Changing a cutinase minibinder one residue at a time

The target is a cutinase from leotiomyceta.

Target sequence: MGGLRAREAVQNKAKREAVQEKAKRASSVSSITENGVTSKAACQPLTFIFARGTTEMGNMGSVVGPPVASALASLTNNQVVVQGVDYPASVEGNAELGASGGPTMASLVKQAISQCPNTTVVLGGYSQGAMVVHYAANQLSSGQVKAAVLFGDPLKAQSVGKLSSSAVKEFCAVGDPVCENGFNVMAHLTYGSDAQSAAQFLVQAAGVSS

Starting binder sequence: STEEILKRLEEKLEKFVEENKDSKELQEFGKQLREEIDEFKKLLKESPDDEDLIQLLVDFSIVMPDFMFWKVIRVRSQ

Predicted complex (target, then binder):
Amino acid sequence: MGGLRAREAVQNKAKREAVQEKAKRASSVSSITENGVTSKAACQPLTFIFARGTTEMGNMGSVVGPPVASALASLTNNQVVVQGVDYPASVEGNAELGASGGPTMASLVKQAISQCPNTTVVLGGYSQGAMVVHYAANQLSSGQVKAAVLFGDPLKAQSVGKLSSSAVKEFCAVGDPVCENGFNVMAHLTYGSDAQSAAQFLVQAAGVSS
Amino acid sequence: STEEILKRLEEKLEKFVEENKDSKELQEFGKQLREEIDEFKKLLKESPDDEDLIQLLVDFSIVMPDFMFWKVIRVRSQ
């Protein structure tokens, strides 16, 4: 009896949250493409390398990458280099568990450190991009990455390379069928609302000040 | 167009439901996807030029294959 009405209210809430988050992104200057590492931007104390979700545009996408990058820029007074991972982000790539982008992300980490030996590198990944982070971290040495934030992560039960659990923050919205066995299909689109919290975690874990 | 996106989503959903008749949980998940697609149809009929709603449908169409892939993995790995 109440299930249909309550379910409709929950779905409408999730839709409103997704629309509201999309409107916030549209009203701010945000970029679906960031090439701070590959263009050899001036060194900064923090470098953020991000892998977007399945079929998102550019190398940052729109749901998570730009909101987190914007929050990091605000918290660090623009003392952050931002790089998206150029990888296919194809639907078929889900079965590869991050292999389609992981080597590229690992190479970007090494390039960032080579160009800017004093930068602290932190990672982010959304959906398929979260698996790219897992794959990259497994190819990296201890100390090359300081922290990671992962959103809607199919592999959230696994550690992230050699990072301690306190250096990794997993955002899994209640009912998200991608990161848990859930039925709330719109939850996977709400992670933009976690951008401020994610950026605060990364800044604190990296030891850089705002 | 939104009509083409909705048609493609329904075709993928019909295939998902047909391929997973043996699983009550996957049938229930398919019902949740159907209800969401039907809600998009209703809202777009009421507000066909709502750009935020159209973009939300586009975003949903992008992630629905991920929902189906990972839900199958989780249900069948239990």

The structures and binding effects below, however plausible, are computed rather than measured.

The first mutant is F69L, and relative to the starting binder, predicted binding deteriorates. On the binder's third helix, F69 rests against target N94 and A95, while leucine reaches only N94. The broad aromatic ring probably covers this patch better than a smaller, branched side chain. The starting sequence remains the working design, the one each new change is made on.

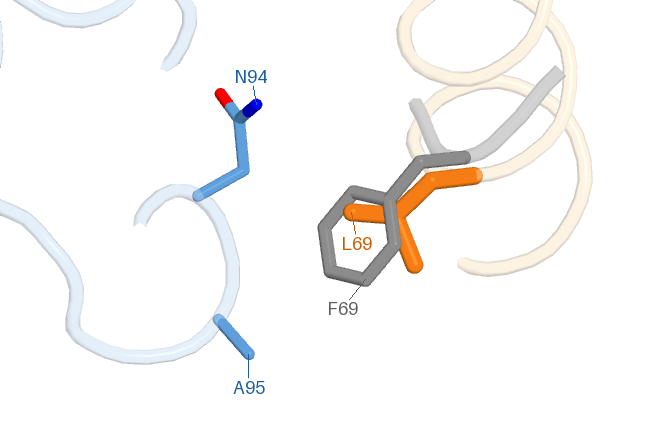
F69L beside target N94 and A95, with the old side chain in gray, the new one in orange and target residues in blue. Each close-up shows one of several predicted models, with close polar atoms joined by dashes; the text goes by what most predictions agree on, which may be fewer bonds.

The Q55E mutant is predicted to be affinity-neutral. Glutamine and glutamate at this third-helix position both lie against target K22. You might expect an acid beside a lysine to help, but the model shows no new salt bridge, and the change is not kept.

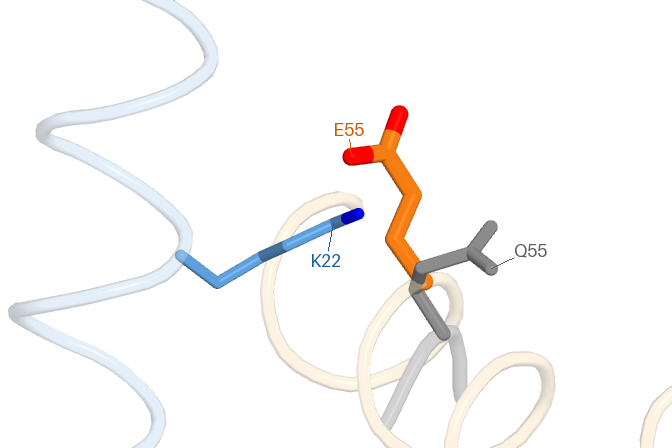
Q55E next to target K22.

With L56W introduced, computed affinity falls. L56, on the third helix, contacts target M186, and tryptophan extends that to A9, V10 and L189. Elsewhere, binder F40 gains contact with target M186, but binder E36 loses it and E25 leaves target F183. The bulky ring may disturb the neighboring fit by more than its extra reach is worth, so leucine stays.

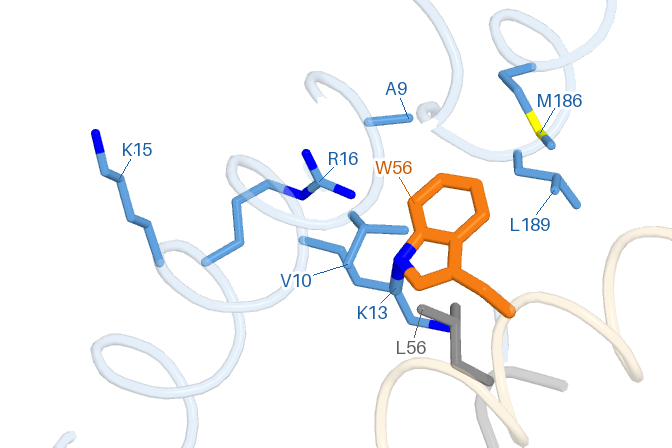
L56W among target residues including A9, V10, M186 and L189.

Should the binder carry D59W, its affinity is expected to fall sharply. The third-helix aspartate forms a salt bridge with target K22, which tryptophan trades for contact with M186 and L189. Although binder F40 picks up target M186, binder V63 comes away from target H188 and L189, and binder D66 loses its hydrogen bond to target S127. Both the lost charge pair and the added bulk could be responsible. D59 stays.

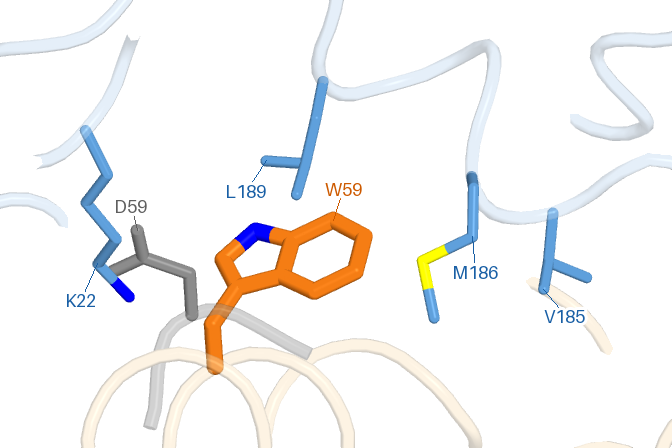
D59W with target K22, V185, M186 and L189.

D52L probably makes no real difference to modelled binding. D52, on the third helix, only grazes target V19. Leucine settles against target K22 and A23, and binder F40 again meets target M186. These extra contacts bring no clear benefit, and the change is left out.

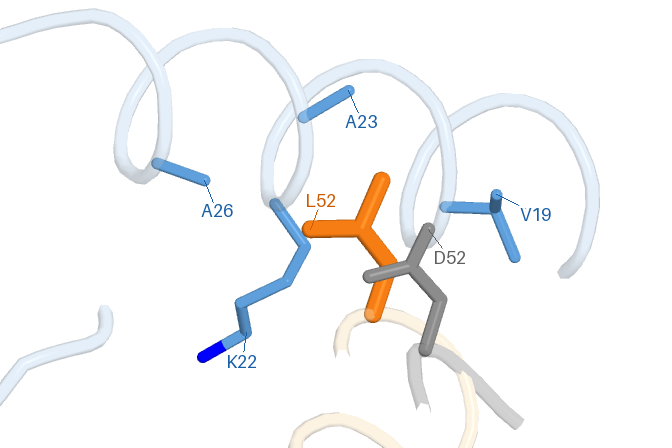
D52L near target V19, K22, A23 and A26.

For R74P, predicted binding is weaker than in the working design. From the third helix, R74 hydrogen bonds to the backbone of target P154 and V178 and lies along C179, E180 and N181. Proline just brushes N181, and the binder shifts on the target. New contacts from binder W70 to target N94 and from binder K71 to the target N181 backbone apparently do not compensate. Proline cannot donate those lost hydrogen bonds and may also distort the helix, so arginine is retained.

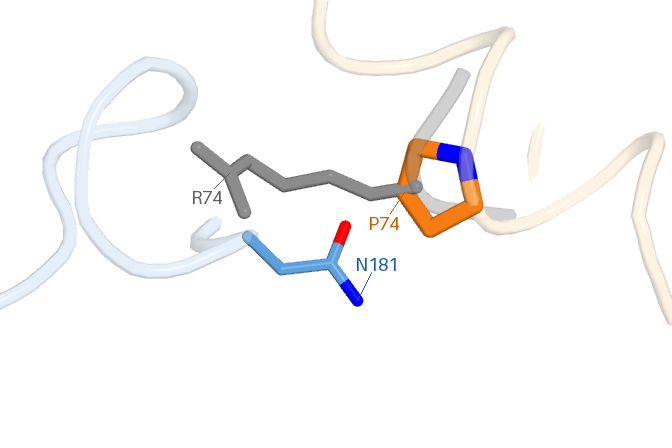
R74P near target N181, with the old binder laid onto the new pose.

The prediction classes F29Y as affinity-reducing. F29, on the binder's second helix, touches target P177, F183 and V185, while tyrosine keeps only F183. Binder E25 and E28 also lose F183, and binder K71 loses its hydrogen bond to the target G182 backbone. The added hydroxyl may be hard to accommodate against this nonpolar patch. The working design is unchanged.

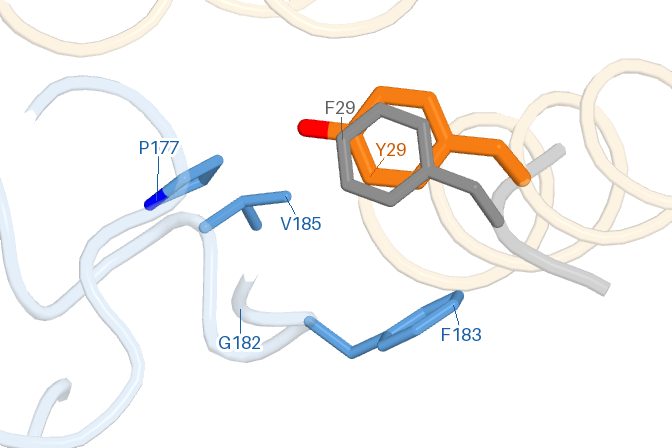
F29Y with target P177, G182, F183 and V185.

With E28L in place, computed affinity holds steady. Either side chain leans on target F183 from the second helix, which suggests that the carbon stem of glutamate already supplies what this contact needs. E28 stays.

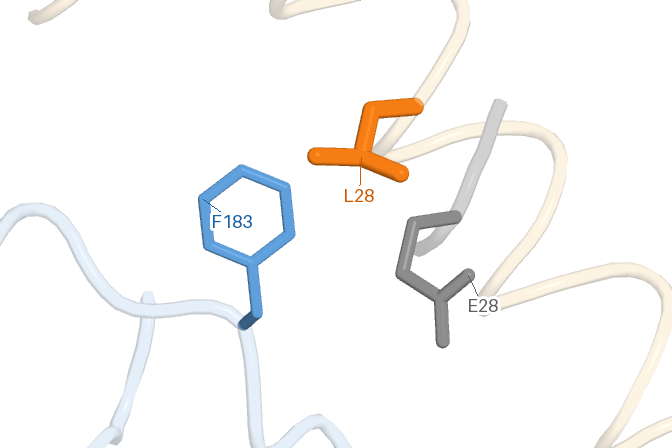
E28L beside target F183.

If the binder carries F60D, its predicted affinity drops steeply. F60 sits on the third helix against target V185 and M186, both hydrophobic. The aspartate mutant cannot be placed reliably on the target, so its contacts are unknown. A likely cause is that a short, charged group neither fills the ring's space nor tolerates burial there. F60 is kept.

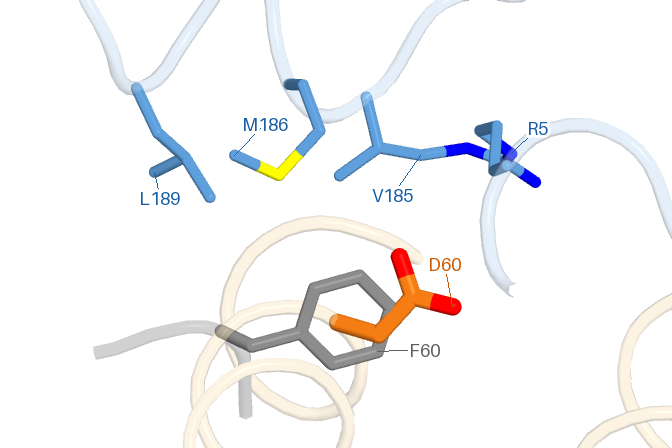
F60D with target R5, V185, M186 and L189.

Q78M likely leaves modelled binding as it is. The binder's last residue lies in a loop and only skims target N181, and methionine finds no consistent partner. There seems to be little to gain or lose here, and the change is not adopted.

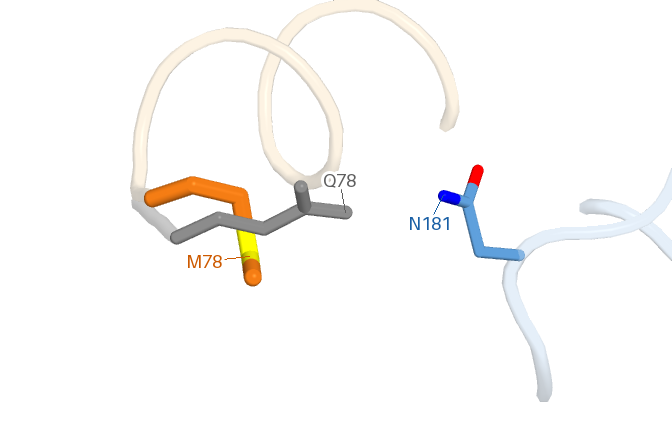
Q78M near target N181.

Next is F29L, and relative to the working design, predicted binding improves. Leucine keeps target F183 but gives up P177 and V185, just as tyrosine does, so those losses alone cannot explain either result. This time binder K71 gains packing and a backbone hydrogen bond with target N181, while binder R74 loses its bond to target P154 and its contact with E180. A smaller side chain may let the region around K71 settle more favorably. F29L is carried forward.

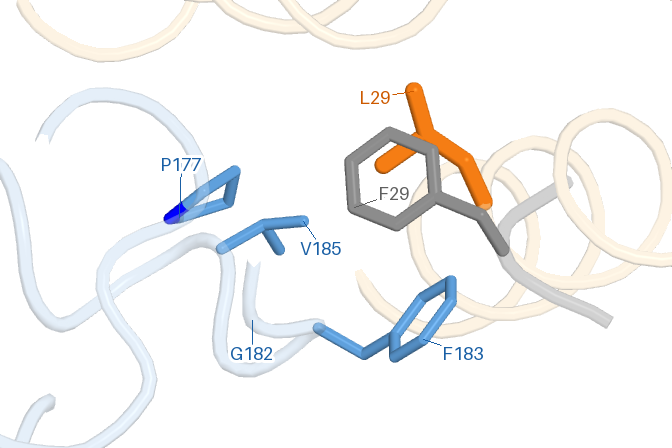
F29L with target P177, G182, F183 and V185.

K71Q comes out as strongly affinity-reducing in the prediction. From the third helix, K71 hydrogen bonds to the side chain of target N181 and the backbone of N181 and G182, and lies against N181 and F183. With glutamine, no dependable bound arrangement emerges. This target loop appears to need lysine's reach and its charged amino group, which can serve several oxygens at once. Lysine stays.

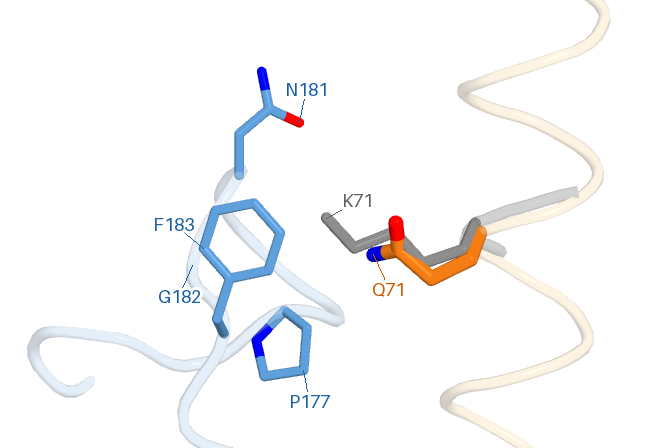
K71Q with target P177, N181, G182 and F183.

With D66H introduced, computed affinity falls a long way. D66, also on the third helix, hydrogen bonds to target T54, N94 and S127 and nestles against T54. The histidine mutant gives no trustworthy complex to inspect. A compact carboxylate suits a cluster of hydroxyl and amide donors, and a larger, mostly neutral ring presumably cannot reproduce that geometry. D66 is retained.

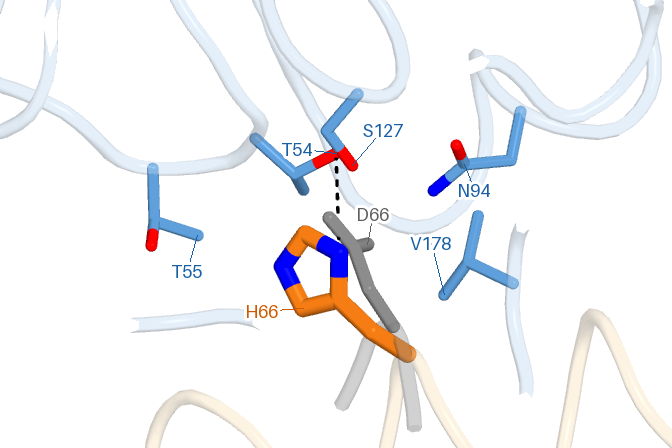
D66H among target residues including T54, N94 and S127.

Should the binder carry Q32V, its affinity is expected to rise. In the working design, this second-helix glutamine hydrogen bonds to target Q11, whereas valine sits against target V185. Exposed hydrogen bonds compete with water and are often worth little, so covering a hydrophobic side chain may be the better trade. Q32V joins F29L in the working design.

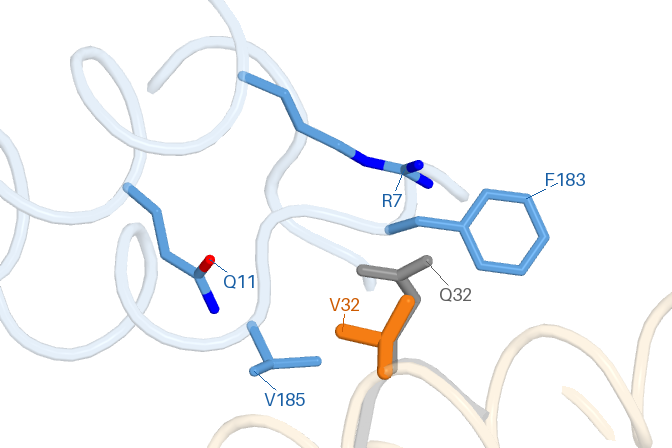
Q32V with target R7, Q11, F183 and V185.

F69K is predicted to impair binding severely. It removes the ring that lies on target N94 and A95, and the model no longer finds a convincing placement for the binder. Taken with the milder loss for leucine, this suggests that the site prefers a broad nonpolar face and copes poorly with a flexible, charged chain. F69 stays.

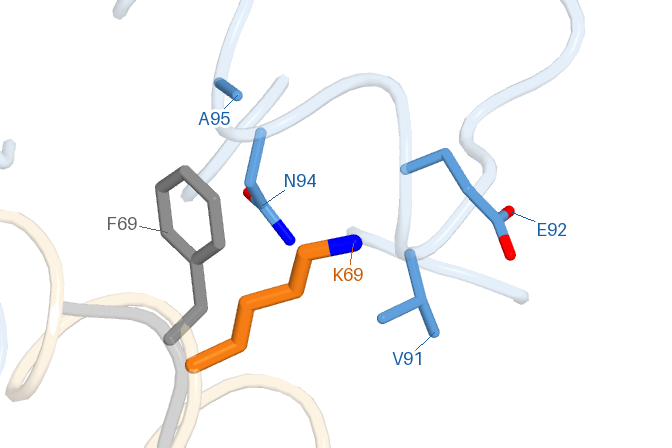
F69K near target V91, E92, N94 and A95.

For I62N, predicted binding improves on the working design. The third-helix isoleucine makes only glancing contact with target T54, T55 and E56, while asparagine fits against T55 and hydrogen bonds to it. Binder L56 also gains target L189, and binder D59 gains a hydrogen bond to target S62, though it comes close to the like charge of target E56. A polar side chain seems to suit this polar loop better, and I62N is carried forward.

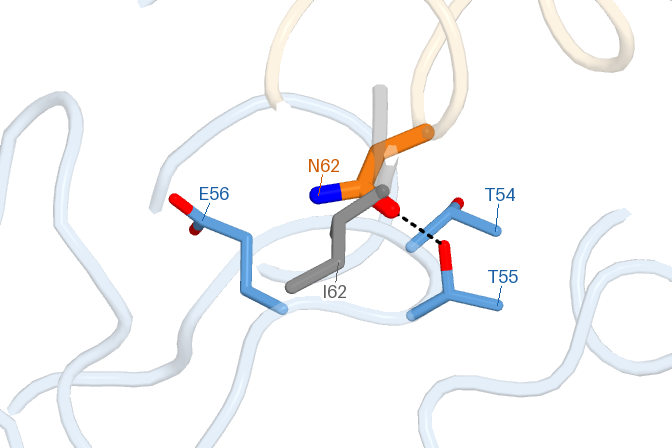
I62N beside target T54, T55 and E56.

The binder change V63A is affinity-neutral by prediction. Valine on the third helix rests on target H188 and L189, which alanine hardly reaches. Binder E25 gains a hydrogen bond to target N181, while binder K71 loses its packing and backbone bond to that residue. Either these shifts offset one another or the valine contact contributes little. The change is not kept.

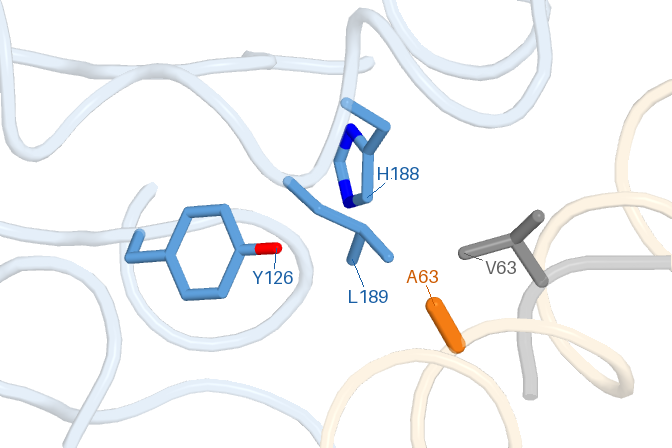
V63A with target Y126, H188 and L189.

The best design overall carries F29L, Q32V and I62N. It is predicted to bind far better than the start, and its interface is modelled with confidence.

Final binder sequence: STEEILKRLEEKLEKFVEENKDSKELQELGKVLREEIDEFKKLLKESPDDEDLIQLLVDFSNVMPDFMFWKVIRVRSQ

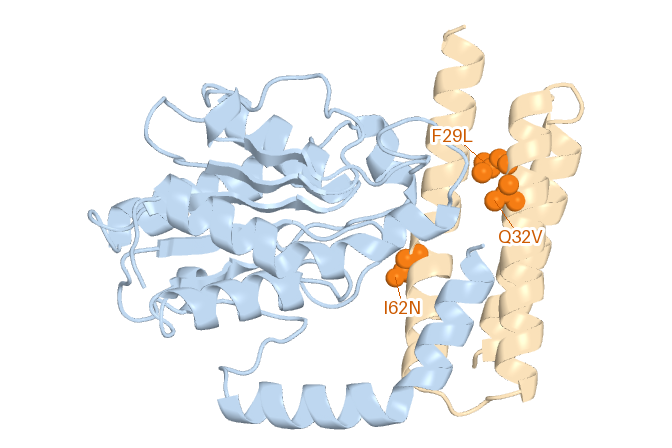
The whole final complex, with the target in pale blue, the binder in pale orange and the side chains that differ from the start as orange spheres.

For this cutinase, the predictions favor a binder whose third helix combines specific polar anchors with aromatic packing. The anchors are an aspartate at 66 for target T54, N94 and S127, a lysine at 71 for target N181 and G182, and an arginine at 74 for the target backbone around V178. An asparagine at 62 adds a hydrogen bond to target T55. Phenylalanine is favored at 60, against target M186 and L189 in the final model, and at 69, against target N94 and A95. Binder P65, F67 and W70 also sit in the interface, but no mutant tests their importance.

On the second helix, the predictions favor modest aliphatic side chains, with leucine at 29 on target F183 and valine at 32 on target V185. Binder positions 28, 52, 55, 63 and 78 each tolerate the one change tried, without clear gain. The predictions argue against tryptophan at 56 or 59, tyrosine at 29, proline at 74, aspartate at 60, leucine or lysine at 69, and giving up the charged anchors at 66 and 71. Throughout, they favor a side chain whose size and polarity match the local surface over one that simply touches more of the target.